# Reading a Mixed Surface: An Antibody Against a DUF2158 Domain

The target was a DUF2158 domain-containing protein from Kushneria, and the sequence below may be only one domain of it. The surface in question poses a mixed chemical problem. Strands carrying greasy residues such as V21, V33, W34 and L41 lie among the acids E7, E23, E26 and D29, with the basic R45 at one side and the chain's last residues, I64 to L66, at another. A binder has to cover oil without stranding charge. The binder here was an antibody Fv, a VH and a VL domain, each numbered sequentially from its first residue.

The structures and the binding effects were both predicted, by scoring interfaces that a model had generated; nothing was measured.

Target sequence: MDEQIAEGYMVKLKSGGPIMVVESVEQRDVSCVWFDKDQNLQHARFKLGTLVVQDAGASQHGPINL

Starting binder: VH: QVQLVQSGAEVKKPGSSVKVSCKASGGTLNTLLASWVRQAPGQGLEWMGGIYPVLGAANYAQKFQGRVTITADESTSTAYMELSSLRSEDTAVYYCARRQPSRGRVLKEYWGRGTLVTVSS VL: DIQMTQSPSTLSASVGDRVTITCRASEGIRSLLAWYQQKPGKAPKLLIYKASNLQSGVPSRFSGSRSGTEFTLTISSLQPDDFATYYCQQRWSILYTFGGGTKVEIK

A model of the two together, with the target as the first chain:
Amino acid sequence: MDEQIAEGYMVKLKSGGPIMVVESVEQRDVSCVWFDKDQNLQHARFKLGTLVVQDAGASQHGPINL
Amino acid sequence: QVQLVQSGAEVKKPGSSVKVSCKASGGTLNTLLASWVRQAPGQGLEWMGGIYPVLGAANYAQKFQGRVTITADESTSTAYMELSSLRSEDTAVYYCARRQPSRGRVLKEYWGRGTLVTVSS
Amino acid sequence: DIQMTQSPSTLSASVGDRVTITCRASEGIRSLLAWYQQKPGKAPKLLIYKASNLQSGVPSRFSGSRSGTEFTLTISSLQPDDFATYYCQQRWSILYTFGGGTKVEIK
């Protein structure tokens, strides 16, 4: 695999939708959190194959520099 | 070596607010989730909420919804927890904890030493 | 919220004993459970994550297991350093919750 989904990565569904952050990965299940348009925190799990990693914009700041 | 440094102990009156800080010292921490956990004297651990810094989005335990605000300032590597409408039962040690994203590496968690907040009538 | 029922609340044991602590989740949480150790005046220390993965630097006498919604922390041979309070925490929901704790005391 050229790129592997891991905690802290920014991802979205291959079908489209919001940009999400990966909270955890358990085998092929990926837990994601995101802020919806109403600024409510959402959480869901997706199968690994349904996600694509977002490009360089997220990598410029590192995923989570605090 | 990076350490989490929390603000000092506070004594507060009922009805007031407290804001506790948690700063990464010795650098920044790659932080997936910054959480606040409290512990009243002789009691167990209680998760209050946390913030995902990349989203700027916080989540709160139902018990604290409406009284707690958790924020983060990336420019100073500091997370904050503010608890309002204080009561005597809010007397506790308040811990911050930061979970790093594992990214296929060993999981790492950092904990502050805690901040004692005493609420007295 | 997901409730974590931890038992026993207090356990008396001697050095060398096998110690077993149990947490039960009010609903399915897969293996997304952590175990913490806490000594008086100190912050909690992560021992086990994802039910059974030993954190770096944690002695191999500690182990974790899962059966459905029931999770077990085992200390195979209790050492003097292990007298502490132990907590489970579920991480399945973004509203994390702790169990009530188990104090392991000298018999």

## The strand face and its edges

The starting binder was the first working design. The first mutant combined two swaps, Y to L at position 52 of VH and R to K at position 30 of VL. Y52, in CDR-H2, hydrogen-bonded to the target's E23 and packed on E23, V33 and L41. R30, in CDR-L1, formed a salt bridge with D29 while sitting near the like-charged R45. With both swaps, the binder was predicted to bind the target much less tightly, and the working design stood. The model gave no placement reliable enough to show new contacts. Leucine is greasy but cannot hydrogen-bond to E23 through its side chain, a likely part of the loss, though the lysine was never separated from it.

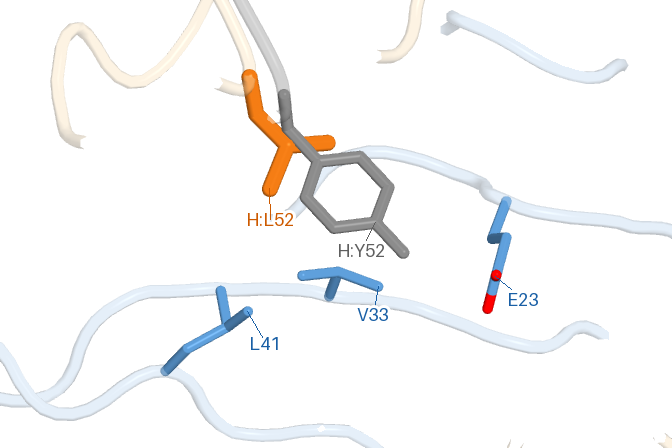
VH Y52 to L beside target residues E23, V33 and L41, with the old side chain in gray, the new one in orange and the target in blue. Dashes in these pictures mark polar contacts in a single prediction; the text follows the consensus of the predictions, so the two can differ.

The next mutant carried L to F at position 32 and I to V at position 94, both in VL. L32, in CDR-L1, made only glancing contact with S24, E26 and R45 of the target, while I94, in CDR-L3, packed on L41 and H43. Judged against the working design, the pair was expected to confer diminished binding, and neither swap was kept. The new contacts could not be read with confidence. Valine is smaller than isoleucine and may have covered L41 and H43 less well, but phenylalanine could equally have been at fault.

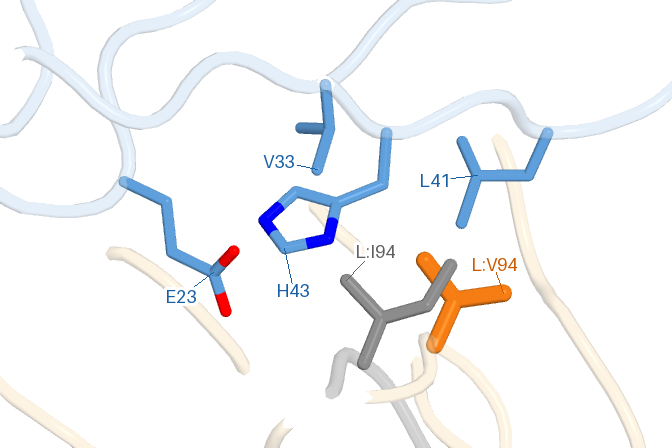
VL I94 to V near target residues E23, V33, L41 and H43.

Two VH positions changed in the following mutant: L to F at position 29 and Y to P at position 52. The backbone of L29, in CDR-H1, hydrogen-bonded with the backbone of the target's L66; Y52 still held E23, V33 and L41 as before. The interface with the target after these swaps was modelled as far less stable, so the working design was unchanged. Its new arrangement was too uncertain to interpret. Proline, like leucine, lacks tyrosine's aromatic ring and hydroxyl, which plausibly contributed, but the swap at 29 came along with it.

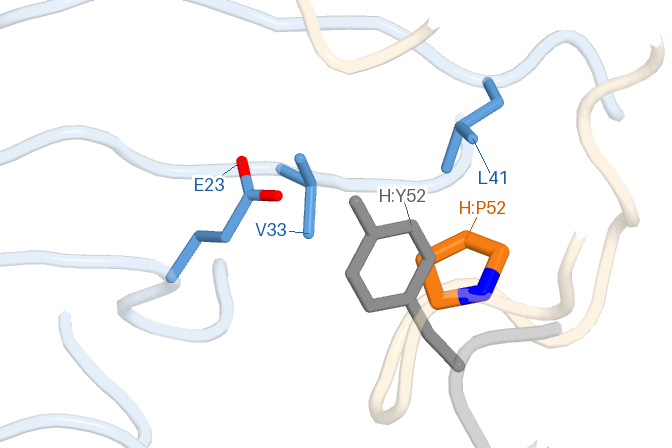
VH Y52 to P, laid onto the earlier design's pose, with target residues E23, V33 and L41.

## The light-chain flank and the CDR-H3 loop

The next mutant placed histidine at two VL positions, L to H at 32 and Y to H at 96. L32 had only its glancing contacts with S24, E26 and R45, whereas Y96, in CDR-L3, hydrogen-bonded to E23. With this pair, the binder was predicted to bind about as tightly as before, and the working design was retained. H32 now hydrogen-bonded to E26, while H96 merely grazed E23. A polar contact gained on one acid may have offset one lost on another.

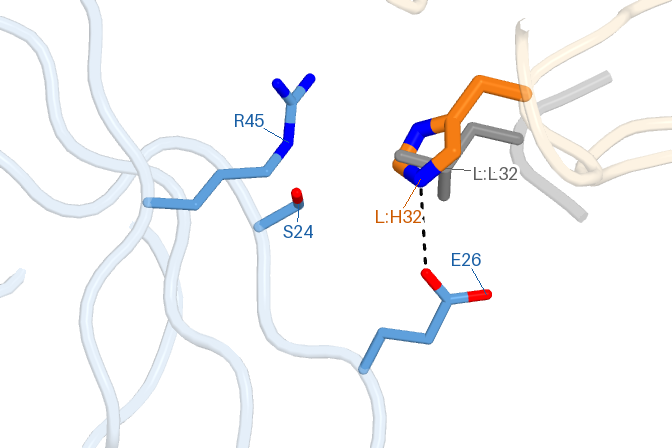
VL L32 to H near target residues S24, E26 and R45.

In the next mutant, VH carried L to F at position 29 and S to A at position 102. L29 supplied its backbone bond to L66, and S102, in CDR-H3, hydrogen-bonded to E7 through its own backbone. Judged against the working design, this pair was predicted to confer diminished binding and was dropped. The model offered no dependable view of the new contacts. Alanine still has a backbone, so losing the serine side chain does not by itself account for the result.

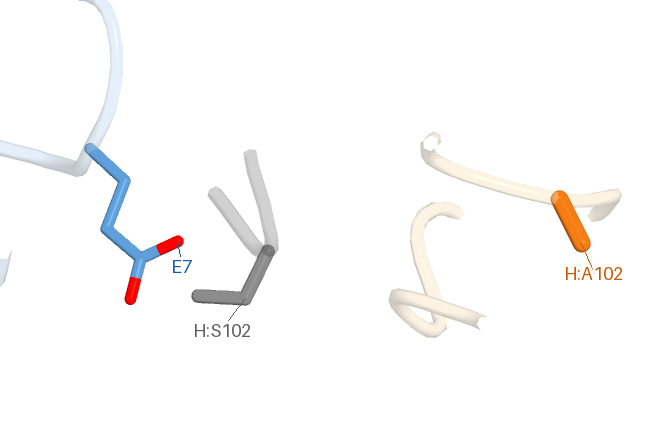
VH S102 to A, laid onto the earlier design's pose, beside target residue E7.

A single swap followed, R to K at position 103 of VH. R103, in CDR-H3, packed on the target's A6, Y9 and P63, and its side chain hydrogen-bonded to the backbone of E7. The interface after this swap was expected to be about as stable as before, and arginine stayed in the working design. K103 kept only the packing on A6. The contacts given up apparently contributed little to the predicted binding.

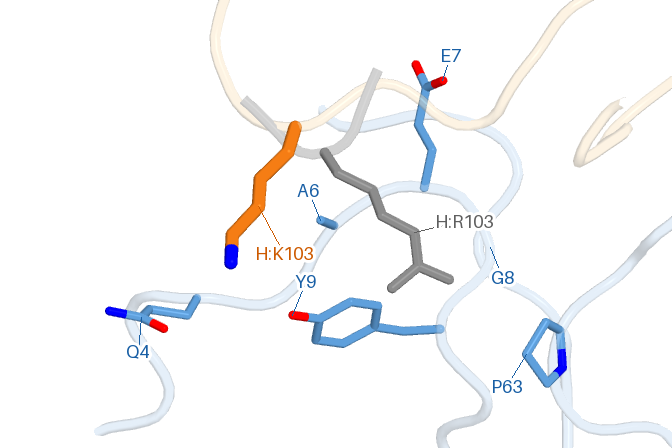
VH R103 to K among target residues Q4, A6, E7, G8, Y9 and P63.

The next mutant joined T to E at position 31 and R to F at position 99, both in VH. T31, in CDR-H1, packed on L66. R99, in CDR-H3, formed a salt bridge with E7, and its side chain also hydrogen-bonded to the backbone of E23. With these swaps, the binder was predicted to bind the target much less tightly, and both were discarded. No trustworthy new contacts emerged. Phenylalanine cannot pair its charge with E7, because it has none; that probably hurt, though the glutamate at 31 may have added to the damage.

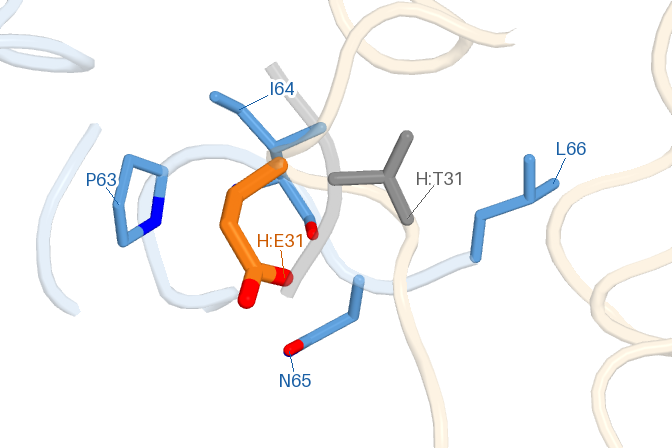
VH T31 to E, laid onto the earlier design's pose, with target residues P63, I64, N65 and L66.

Then came L to R at position 107 of VH, another CDR-H3 residue. The leucine had no steady contact with the target. Judged against the working design, this swap was predicted to confer improved binding, and the mutant became the new working design. R107 formed a salt bridge with E7. Opposite charge is the likely reason, and since the swap was made alone, the predicted gain belongs to it.

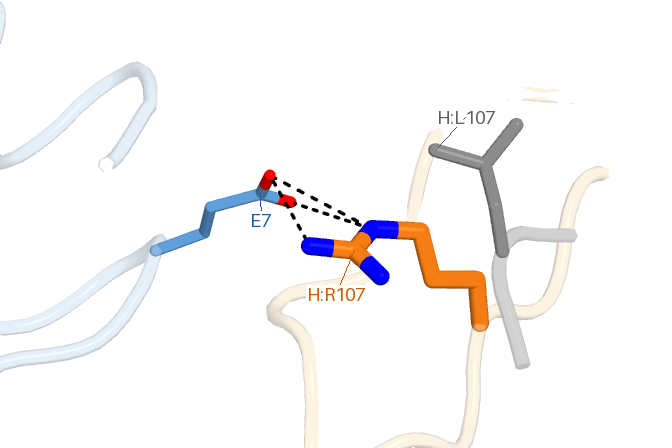
VH L107 to R beside target residue E7.

## CDR-L1 and CDR-L3 around E26 and R45

With R107 in place, the next mutant changed S to P at position 31 of VL. S31, in CDR-L1, hydrogen-bonded to the target's E26 through both its backbone and its side chain. The interface after this swap was modelled as less stable, and serine was kept. P31 packed on E26 but made neither hydrogen bond. Proline's side chain is nonpolar, a poor substitute beside an acid.

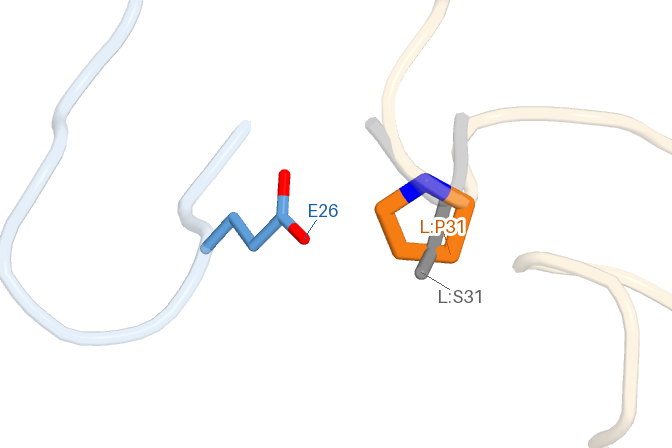
VL S31 to P against target residue E26.

The following mutant replaced W with H at position 92 of VL. W92, in CDR-L3, packed on R45 and hydrogen-bonded to it through its backbone. With this swap, the binder was predicted to bind the target more tightly, and H92 joined R107 in the working design. The histidine kept both interactions and added a side-chain hydrogen bond to R45. Nearby, VL R30 now packed on R45 and VL L32 on E26. A smaller, more polar ring seems to have suited the arginine.

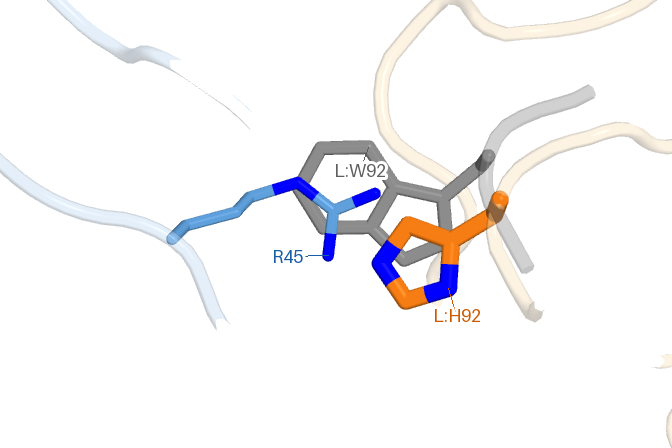
VL W92 to H beside target residue R45.

## CDR-H1 and the surfaces around it

Two leucines of CDR-H1 changed together in the next mutant, L to R at positions 29 and 33 of VH. L29 contributed its backbone bond to L66; L33 had no steady contact with the target. Judged against the working design, the pair was predicted to confer improved binding, and both arginines were carried forward. Yet R29 only brushed I64, and R33 still made no steady contact. The contacts do not explain the gain, nor can it be assigned to either arginine.

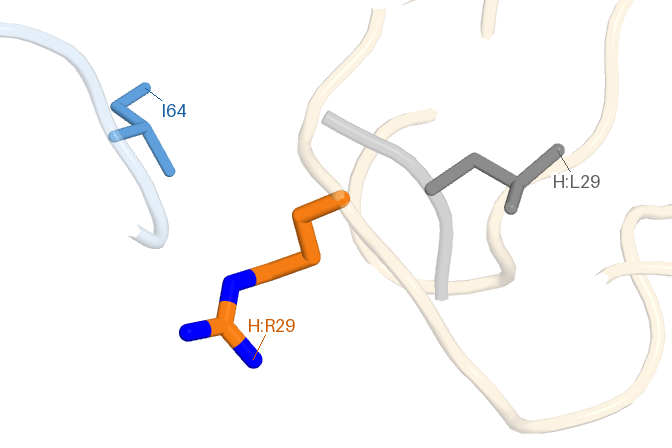
VH L29 to R near target residue I64, with the old binder laid onto the new pose.

The next mutant paired L to F at position 32 of VH with L to R at position 95 of VL. The VH leucine, in CDR-H1, only skimmed E7, G8, V21, V22 and E23, and the VL leucine, in CDR-L3, had no steady target contact. The interface after these swaps was predicted to be more stable, and both entered the working design. F32 packed firmly on E7, G8 and V21, while R95 still lacked a steady contact. The backbones of VH S102 and E7 now hydrogen-bonded, and VL Y96 packed on E23. In exchange, VH Y52 lost its packing on E23, and R99 its bond to that residue's backbone. Phenylalanine's larger surface may have helped, but the arginine's share is unknown.

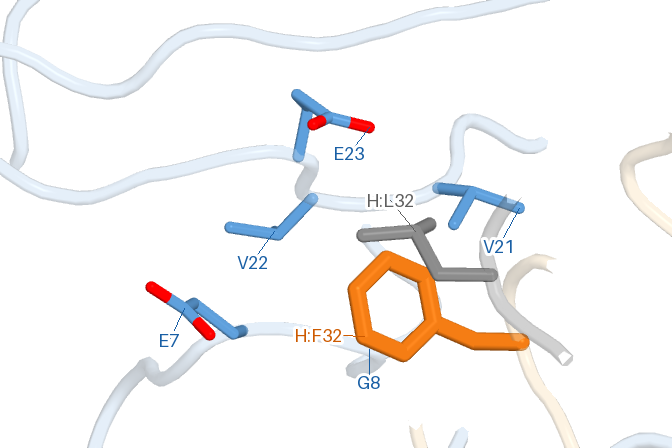
VH L32 to F over target residues E7, G8, V21, V22 and E23.

Position 103 of VH changed again, this time from R to F. In the current working design R103 only skimmed A58. With this swap, the binder was predicted to bind about as tightly as before, and arginine remained. F103 packed on P63, as did VH P101; the backbone of R29 bonded with that of L66, and the side chain of R99 with the backbone of E23. Why these additions brought no predicted benefit is not clear from the contacts.

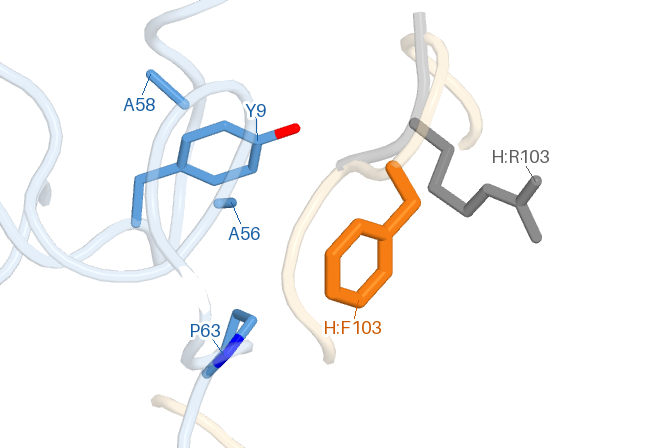
VH R103 to F near target residues Y9, A56, A58 and P63.

Another CDR-H1 swap was A to F at position 34 of VH, where alanine had only light contact with L66. Judged against the working design, it was predicted to confer no real change in binding, so alanine stayed. F34 made no steady target contact, although neighbouring F32 now also packed on E23. Added bulk that does not rest on the target would be expected to offer little.

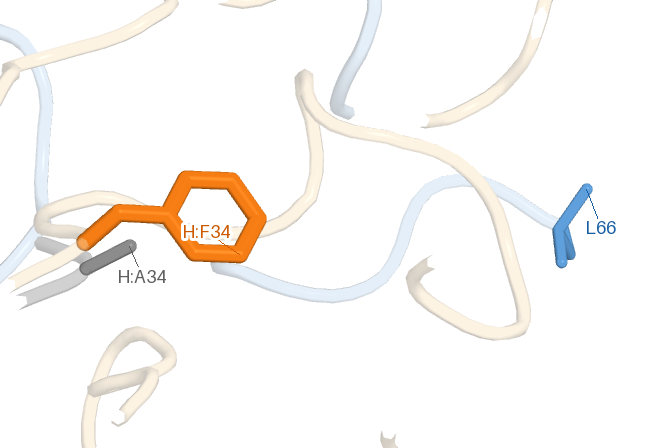
VH A34 to F beside target residue L66.

A further mutant combined F to S at position 32 and Y to I at position 52, both in VH. F32 packed on E7, G8 and V21; Y52 hydrogen-bonded to E23 and packed on V33 and L41. The interface after these swaps was modelled as far less stable, and both were rejected. S32 made no steady contact, and I52 kept only V33. VH T31 gained packing and a side-chain hydrogen bond on G8, and R29 packed on G57, but V54 lost V21, S102 its bond to E7, and Y96 its packing on E23. Losing aromatic surface at both positions, and the hydrogen bond to E23, is the likely cause, with the two shares unresolved.

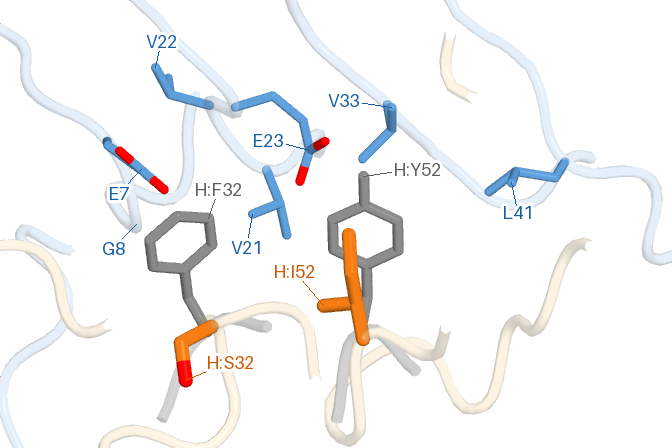
VH F32 to S and Y52 to I, with target residues E7, G8, V21, V22, E23, V33 and L41.

## The assembled interface

The best design overall was therefore the one carrying R29, F32, R33 and R107 in VH, and H92 and R95 in VL. It was predicted to bind far better than the starting binder.

Final binder: VH: QVQLVQSGAEVKKPGSSVKVSCKASGGTRNTFRASWVRQAPGQGLEWMGGIYPVLGAANYAQKFQGRVTITADESTSTAYMELSSLRSEDTAVYYCARRQPSRGRVRKEYWGRGTLVTVSS VL: DIQMTQSPSTLSASVGDRVTITCRASEGIRSLLAWYQQKPGKAPKLLIYKASNLQSGVPSRFSGSRSGTEFTLTISSLQPDDFATYYCQQRHSIRYTFGGGTKVEIK

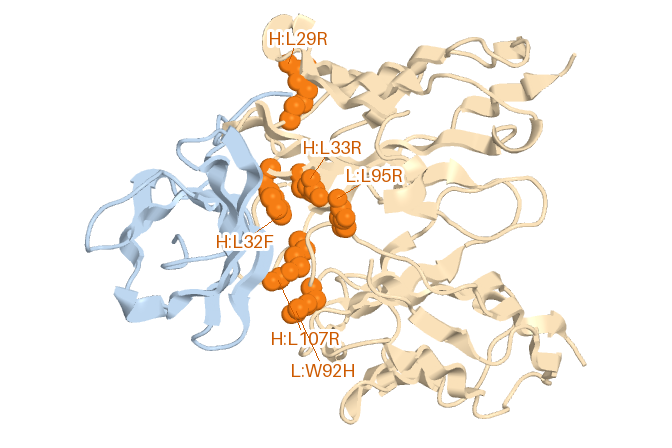
The whole final complex, with the target in pale blue, the binder in pale orange and the side chains that differ from the start as orange spheres.

## What this target wants from a binder

The predictions favor a greasy center ringed by matched charge. In VH, V54, L55 and A57 cover V21, V33, W34 and F35; they were never varied, so their value is inferred from contacts alone. Position 52 appears to want tyrosine, which combines an aromatic ring with a hydrogen bond to E23. Leucine, proline and isoleucine all accompanied large predicted losses there, though always with a second swap. Position 32 of VH seems to favor phenylalanine over leucine or serine, with the same caution.

Around E7, positive charge is favored. R107 earned its place alone, and R99, which bridges E7 and E23 in the final model, looks risky to replace with an uncharged residue. On the VL side, H92 suits R45 and S31 suits E26, each supported by a swap made alone. Keeping R30 near E26 and D29, and I94 over L41 and H43, is sensible but less firmly tested.

Some positions look permissive: 103 of VH accepted lysine or phenylalanine, and 34 accepted phenylalanine, without a clear predicted change. The arginines at 29 and 33 of VH and 95 of VL came with predicted gains that their contacts do not explain, so they are weak grounds for a general rule. What the predictions advise against is stripping the ring and hydroxyl from position 52, removing the charge that faces E7, or putting proline where serine meets E26.